Engineer: This site mixes greasy and aromatic side chains with charged ones, so a binder has to cover the nonpolar patches without stranding a charge away from water. The target is a DUF493 domain-containing protein from Campylobacterales, possibly just one domain of it, and the binder is a nanobody.

Target sequence: MVDLNKEKLKLDYPCSWVYKIVILQDDNAKKIVKDVLGGRTHTLKASKTSKKGKFASFNIDLIVHNDEDRTYLYEILGKHSQIKMVL

Starting nanobody: QVKLQESGGGLVQPGGSLRLSCASSVPITRFKVNGWYRQAPGKQRELVAGINDNGFLDYADSVKGRFTISRDDAKNTVFLQMNSLTTEDTAVYYCNAILLTSRYLRRYWGQGTQVTVSS

The two are predicted to dock like this:
Amino acid sequence: MVDLNKEKLKLDYPCSWVYKIVILQDDNAKKIVKDVLGGRTHTLKASKTSKKGKFASFNIDLIVHNDEDRTYLYEILGKHSQIKMVL
Amino acid sequence: QVKLQESGGGLVQPGGSLRLSCASSVPITRFKVNGWYRQAPGKQRELVAGINDNGFLDYADSVKGRFTISRDDAKNTVFLQMNSLTTEDTAVYYCNAILLTSRYLRRYWGQGTQVTVSS
């Protein structure tokens, strides 16, 4: 078995980080992400589209600068009313 | 610090059921998100099911209607009920937890439990 907790070694900042968000399928992911991130450079890519479900997931890839930055981004994404879950 | 321990895997025939458990060394009410992931040989690890601290549930399309994630705060345990299993469900299953505090974001994994679906 692989010890996945070793992936939690100290990060070398700045580094790329991916947040996955779950939103309603018909909501506008680009608008939601702009509401949270403003002008911060990122890429937004659908990671799963459910033909039979109500929800879609998107990957947000961006450069994070330190632990505080990475943690804060998770928090503000999770506080947005249209974001149902951040993974 | 935080330790997650999976149990309940094993060998089962197609159409069968298993219930996976993920016991936590700390109260699971501290976690923002709990999840089950799986990884089959030669494939990338994929999310199977997730539950957040508000009770929102997300499932992979391949398991919807067959699998159920749940939390039992009194037992400090997260469960995955797996019904109507097929050979394509064969994988190592990992439980996952996300801890968010004002100062840090941490992700914790169990060691994995093997599920094998074979006639």

How do they fit together?

Analyst: All structures and binding effects here are computed predictions, with no experimental measurement behind them. Numbering runs sequentially along each chain, without an antibody scheme. The binder's CDR2 lies against target strands bearing Val22, Phe55, Lys84 and Met85, while CDR3 meets the helix carrying Arg70, Thr71, Tyr74 and Glu75. The framework reaches the target's Leu4 and Ser50.

Engineer: The starting design is the current lead, then. What do L100N and R106D do in CDR3?

Analyst: Predicted binding is much weaker, with no reliable pose. The binder's Leu100 rests against the target's Tyr74 and Glu75, and Arg106 against target Lys8. Losing nonpolar cover on Tyr74 may hurt, but the charge reversal could contribute too.

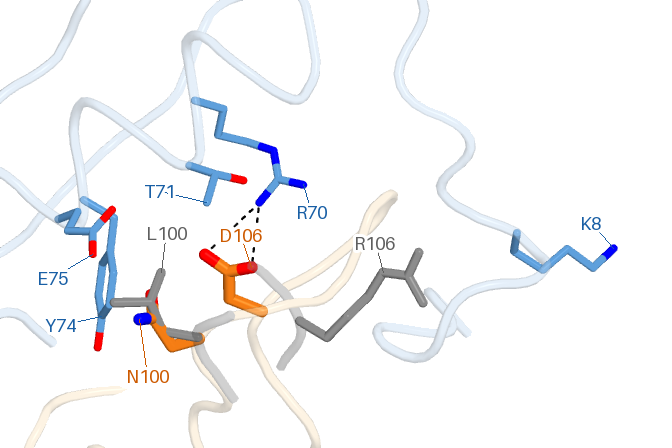
L100N and R106D near target Lys8, Tyr74 and Glu75, with old side chains gray, new ones orange and target residues blue. Here and below, any dashes link polar atoms that lie close in one sampled model; a bond that most other predictions lack is treated as absent in the text.

Engineer: What about N52D with R106Y?

Analyst: The predicted effect is strongly negative, and no dependable pose emerges. In CDR2, Asn52 hydrogen-bonds to the target's Lys84 backbone and touches Met85. Aspartate cannot donate a hydrogen bond as an amide can, a possible cause, though the binder also loses Arg106.

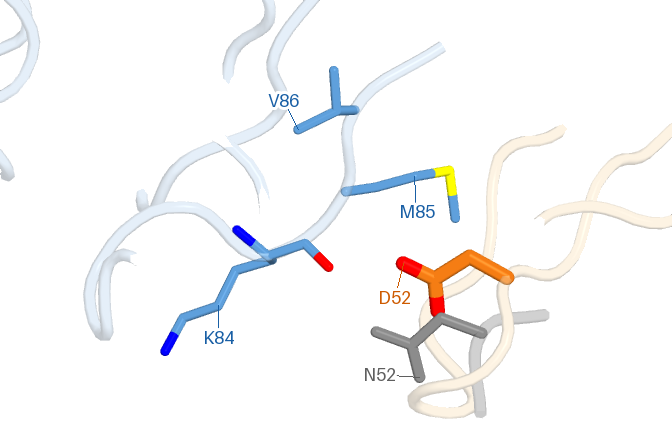
N52D beside target Lys84, Met85 and Val86.

Engineer: And L100N paired with R107N?

Analyst: Computed binding drops sharply, leaving the pose uncertain. Binder Arg107 hydrogen-bonds to the target's Leu87 backbone, which asparagine may be too short to reach. The recurrence of L100N casts suspicion on a polar residue beside target Tyr74, without proving it.

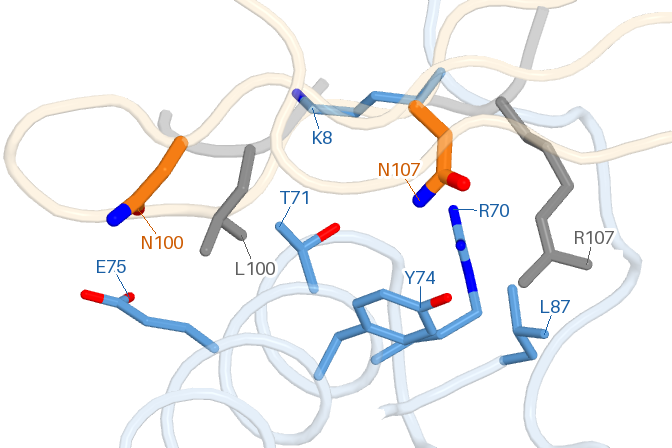
R107N and L100N with target Lys8, Tyr74, Glu75 and Leu87.

Engineer: How does the round with F56Y and Y108A go?

Analyst: It is predicted to impair binding severely, with no trustworthy pose. Phe56 in CDR2 nestles among the target's Val22, Phe55, Lys84 and Met85, where an added hydroxyl might lack room or a partner. Tyr108 in CDR3 only grazes target Asn5 and Lys8, but could support its own loop.

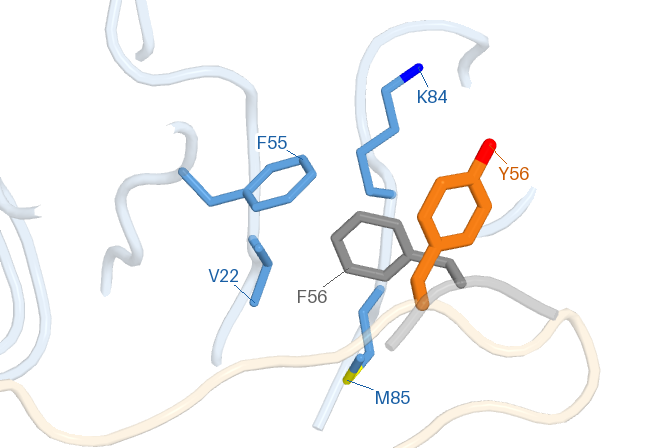
F56Y among target Val22, Phe55, Lys84 and Met85.

Engineer: What does I98F do alone?

Analyst: It is predicted to destabilize the complex greatly, and the binder finds no convincing placement. Ile98 in CDR3 fits against the target's Tyr74 and Leu87. Phenylalanine is also hydrophobic, so its larger, rigid ring is the likely problem.

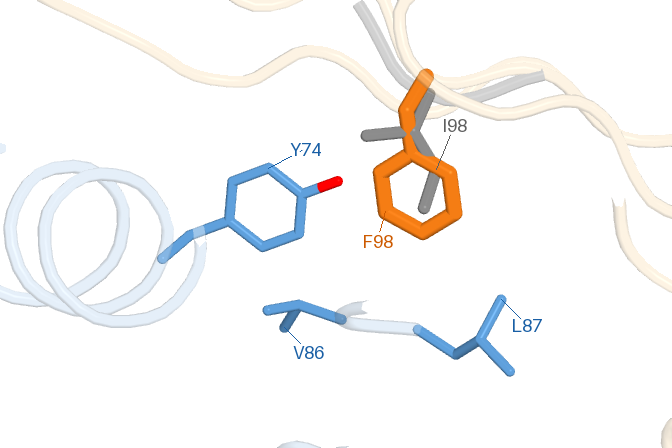
I98F next to target Tyr74, Val86 and Leu87.

Engineer: Suppose we take L100I and Y104A.

Analyst: Predicted binding is weaker. Ile100 keeps leucine's contacts with target Tyr74 and Glu75 and adds Thr71, to which the backbone of binder Arg103 now hydrogen-bonds. CDR3 position 104 only brushes Thr71 before and after. These contacts don't explain the decline.

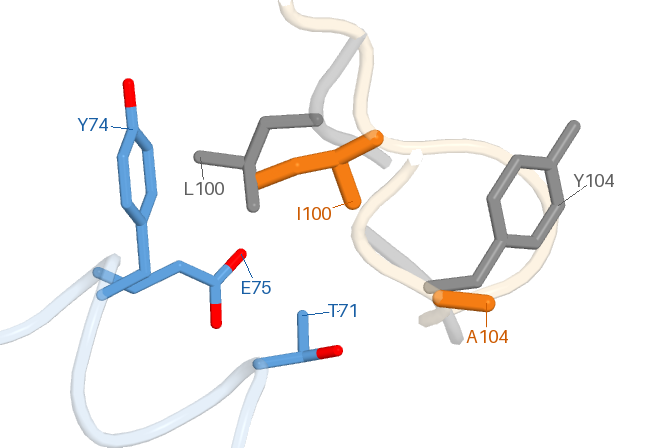
L100I and Y104A by target Thr71, Tyr74 and Glu75.

Engineer: What comes of Y59D with L105I?

Analyst: Computed binding goes far down, with no credible pose. In CDR3, Leu105 lies against target Thr71 and Tyr74 while its backbone hydrogen-bonds to Arg70 and Thr71. Branching nearer the backbone might disturb that arrangement. Tyr59 in CDR2 bonds to target Lys48 through its backbone, so aspartate's effect there is unclear.

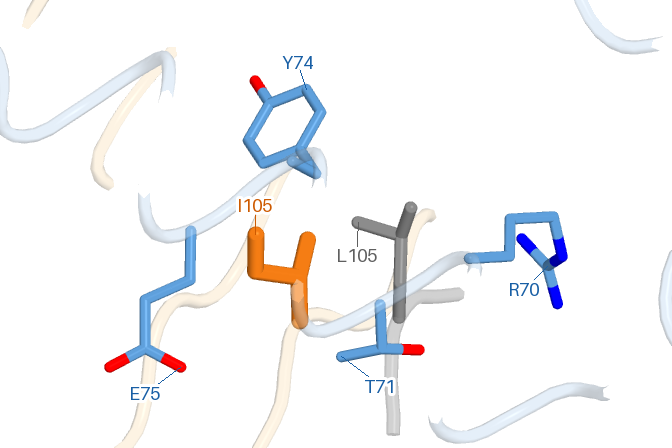
L105I against target Arg70, Thr71, Tyr74 and Glu75.

Engineer: How about I28V in CDR1 and L57I in CDR2?

Analyst: The pair is predicted to improve binding and joins the current lead. Neither position holds a lasting target contact, before or after. Elsewhere, binder Asp61 gains a hydrogen bond to the target's Lys51 backbone, while binder Arg106 comes near the similarly charged target Arg70. The loops may settle differently, but no direct contact accounts for the gain.

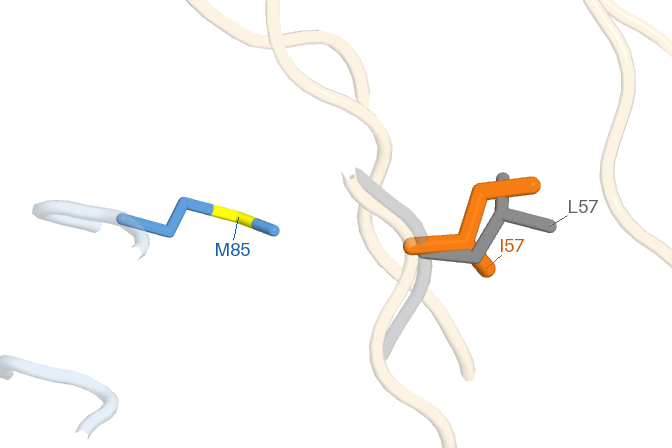
L57I shown with target Met85.

Engineer: With those carried forward, what does I51R do in CDR2?

Analyst: Predicted binding is essentially unchanged, so the current lead stands. Either side chain just skims target Met85. Binder Tyr104 picks up target Asp67 and Glu68, but Asp61 loses its new bond and Leu100 leaves target Tyr74 and Glu75. The shifts may cancel.

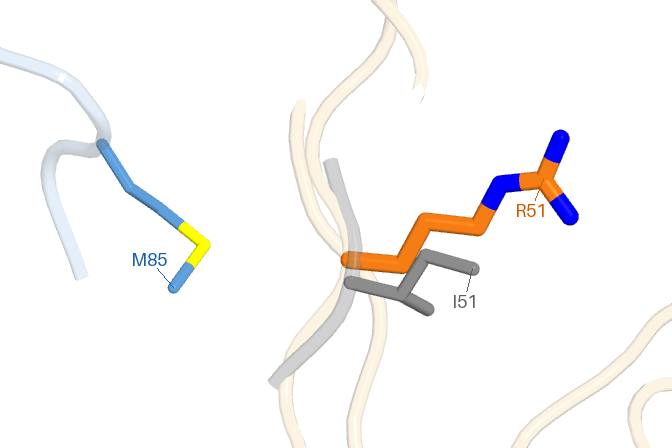
I51R near target Met85.

Engineer: And D58V together with L105A?

Analyst: The predicted effect is heavily negative, and the pose is unresolved. Asp58 in CDR2 has only glancing contact with target Val22, Phe55 and Met85. Alanine removes most of the binder side chain covering target Thr71 and Tyr74, which seems the likelier cause, though valine isn't cleared.

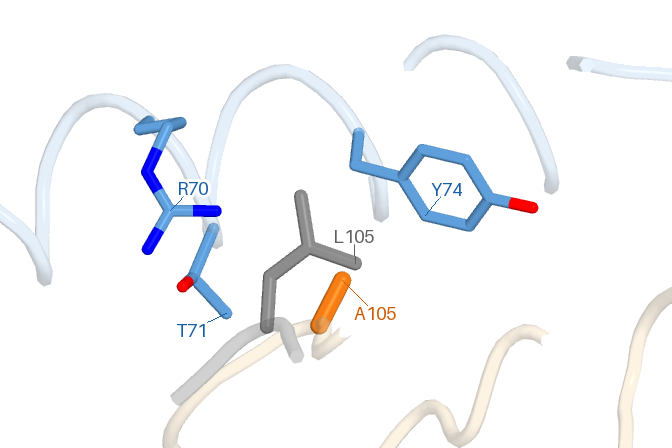
L105A beside target Arg70, Thr71 and Tyr74.

Engineer: What happens with G50S and Y108W?

Analyst: Predicted binding is far weaker, without a reliable pose. The binder's Gly50, in CDR2, scarcely meets target Met85, and Tyr108 scarcely meets target Asn5. Both substitutions add bulk and might crowd the nanobody itself; such faint contacts offer no explanation.

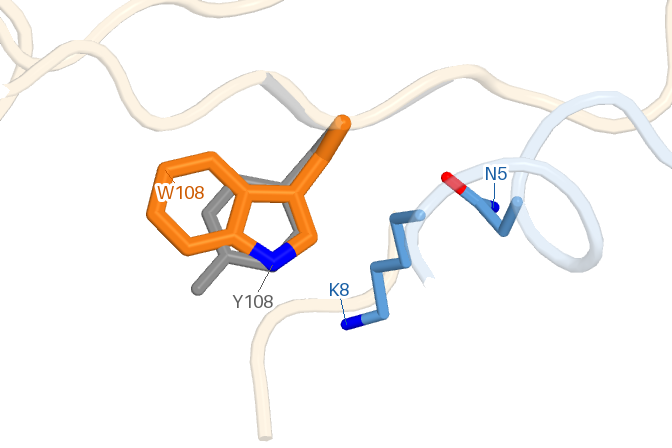
Y108W near target Asn5 and Lys8, with the variant laid onto the earlier design's pose.

Engineer: Where do I98L and L100H take us?

Analyst: They are predicted to destabilize the complex badly, and no firm pose remains. Both original side chains touch target Tyr74. Leucine changes the shape facing target Leu87, and histidine brings a polar ring beside target Glu75. Either could spoil a close fit.

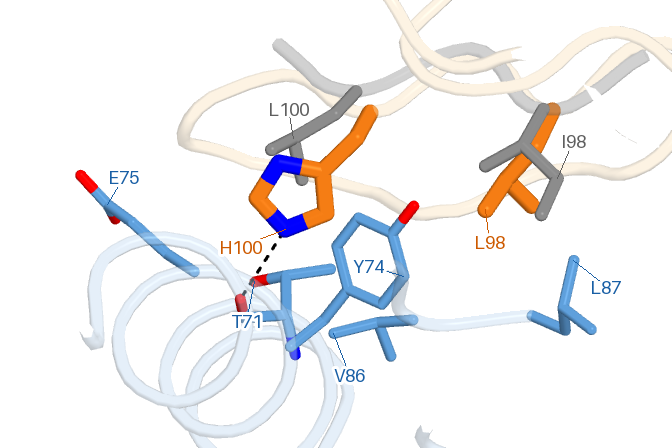
L100H and I98L around target Tyr74, Glu75 and Leu87.

Engineer: What about L105A with R107K?

Analyst: Computed binding falls steeply, with the placement in doubt. Lysine keeps the binder's positive charge but may not reproduce arginine's bond to the target's Leu87 backbone. L105A has now fared poorly with different partners, suggesting that cover over target Thr71 and Tyr74 matters.

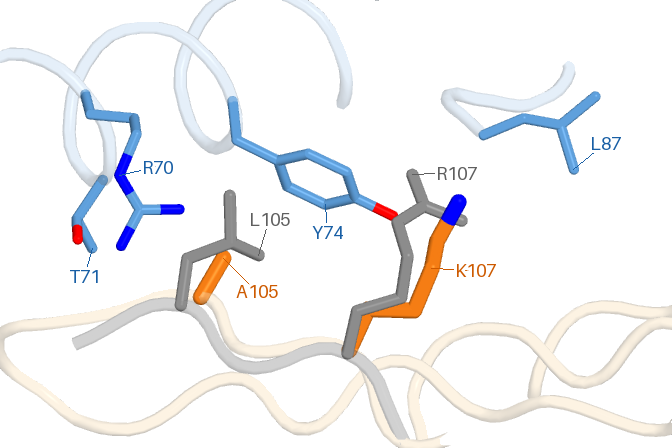
L105A and R107K with target Thr71, Tyr74 and Leu87, the variant laid onto the earlier design's pose.

Engineer: How do D58L and L100I fare?

Analyst: Predicted binding is stronger, and both enter the current lead. Leu58 settles against target Val22 and Phe55, which aspartate only grazed, plausibly a better match for that nonpolar patch. Ile100 again adds target Thr71, and binder Arg106 no longer sits close to target Arg70. Since L100I also appeared in a losing pair, Leu58 is the tempting explanation, but this round doesn't isolate it.

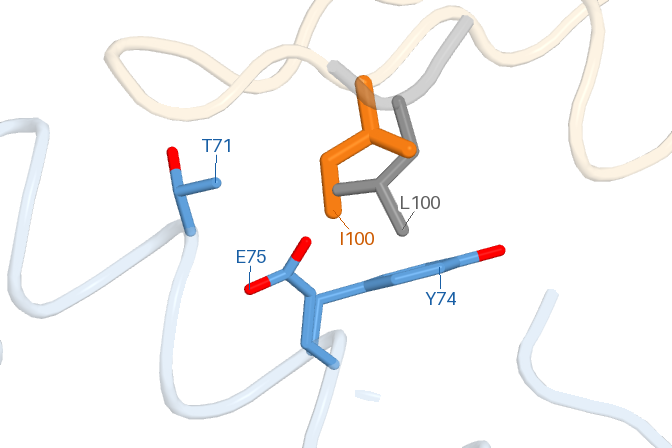
L100I against target Thr71, Tyr74 and Glu75.

Engineer: From there, what do F56V and L105P do?

Analyst: They are predicted to impair binding. Val56 keeps target Phe55 and Lys84 but loses Val22 and Met85. Pro105 retains only target Tyr74, and the backbone bonds to Arg70 and Thr71 disappear, consistent with proline's restricted backbone and missing amide hydrogen. Binder Ile98 and Ile100 also shed contacts, and new ones with target Lys20 and Thr49 apparently don't compensate.

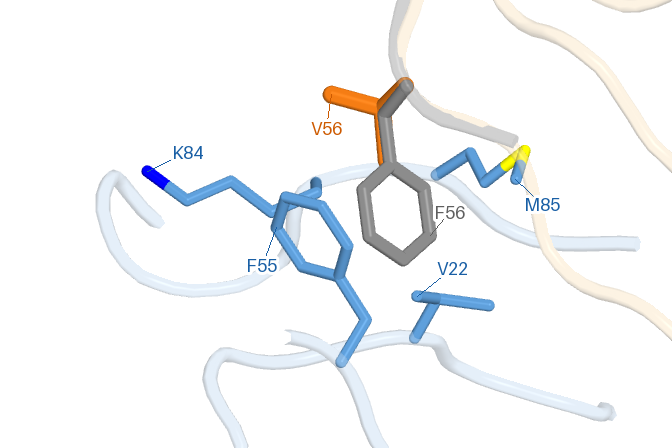
F56V among target Val22, Phe55, Lys84 and Met85, with the old binder laid onto the new pose.

Engineer: And F56P with Y104F?

Analyst: Computed binding goes down. Pro56 hardly reaches target Lys84 and Met85 and loses Val22 and Phe55, while Phe104 skims target Thr71 as tyrosine did. Binder Leu58 gains target Met85, and a backbone bond to Thr71 passes from binder Leu105 to Ser102. Removing the ring at position 56 is the likeliest cost.

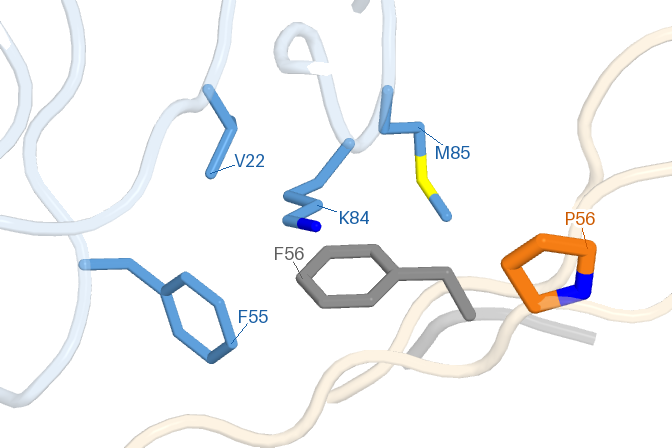
F56P by target Val22, Phe55, Lys84 and Met85.

Engineer: What is the effect of I51T with R107S?

Analyst: The predicted effect is about neutral, and the current lead stays. Thr51 remains marginal to target Met85. Ser107 gives up the bond to the target's Leu87 backbone and only brushes Asn5 and Lys8. That bond therefore looks dispensable here, making it a doubtful explanation for the earlier losses involving position 107.

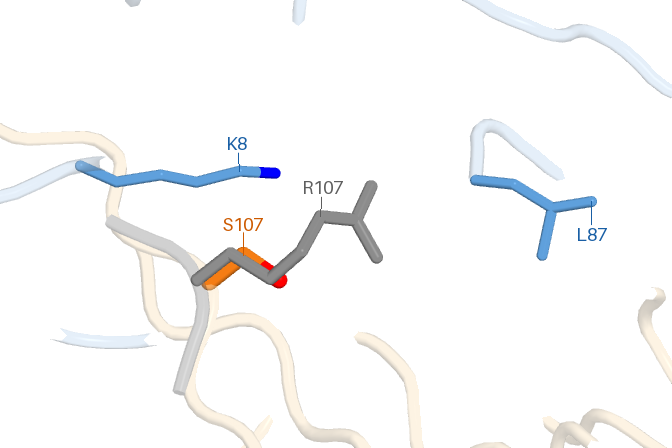
R107S with target Lys8 and Leu87.

Engineer: What does Y104K do by itself?

Analyst: It is predicted to stabilize the complex and becomes part of the current lead. Where tyrosine merely brushed target Thr71, Lys104 lies against target Asp67 and forms a salt bridge with it. Binder Ile100 loses contact with target Tyr74, but the charge pairing appears to outweigh that.

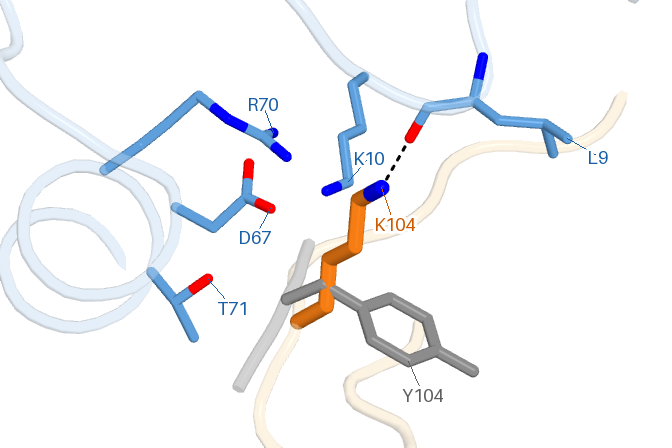
Y104K near target Asp67, Arg70 and Thr71.

Engineer: Which design comes out best overall?

Analyst: The one carrying I28V, L57I, D58L, L100I and Y104K. Its predicted binding is much stronger than the starting design's, and its interface is modelled with confidence.

Final nanobody: QVKLQESGGGLVQPGGSLRLSCASSVPVTRFKVNGWYRQAPGKQRELVAGINDNGFILYADSVKGRFTISRDDAKNTVFLQMNSLTTEDTAVYYCNAILITSRKLRRYWGQGTQVTVSS

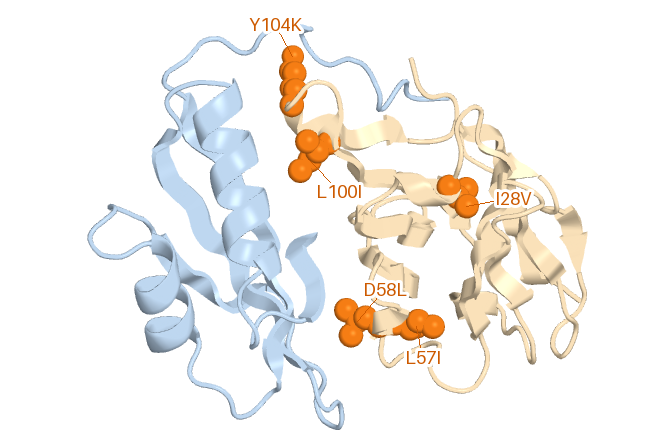
The whole final complex, with the target pale blue, the binder pale orange and side chains that differ from the start as orange spheres.

Engineer: So what does this target want from a binder?

Analyst: The predictions favor nonpolar side chains of the right shape on its strands and helix, with a complementary charge alongside. On the strands, that means binder Phe56 and Leu58 over target Val22 and Phe55, with Asn52 bonding to the target's Lys84 backbone. Along the helix, they favor binder Ile98 and Leu105 against target Tyr74, isoleucine or leucine at 100, and Lys104 pairing with target Asp67. The framework adds contacts, with binder Trp109 at target Leu4 and Asp61 at target Ser50 and Lys51. Binder positions 51 and 107 appear to have some latitude.

The clearest thing to avoid is a bulky ring at binder position 98. The predictions also disfavor replacing Phe56 or Leu105 and putting polar residues at 100, although those warnings rest on paired substitutions.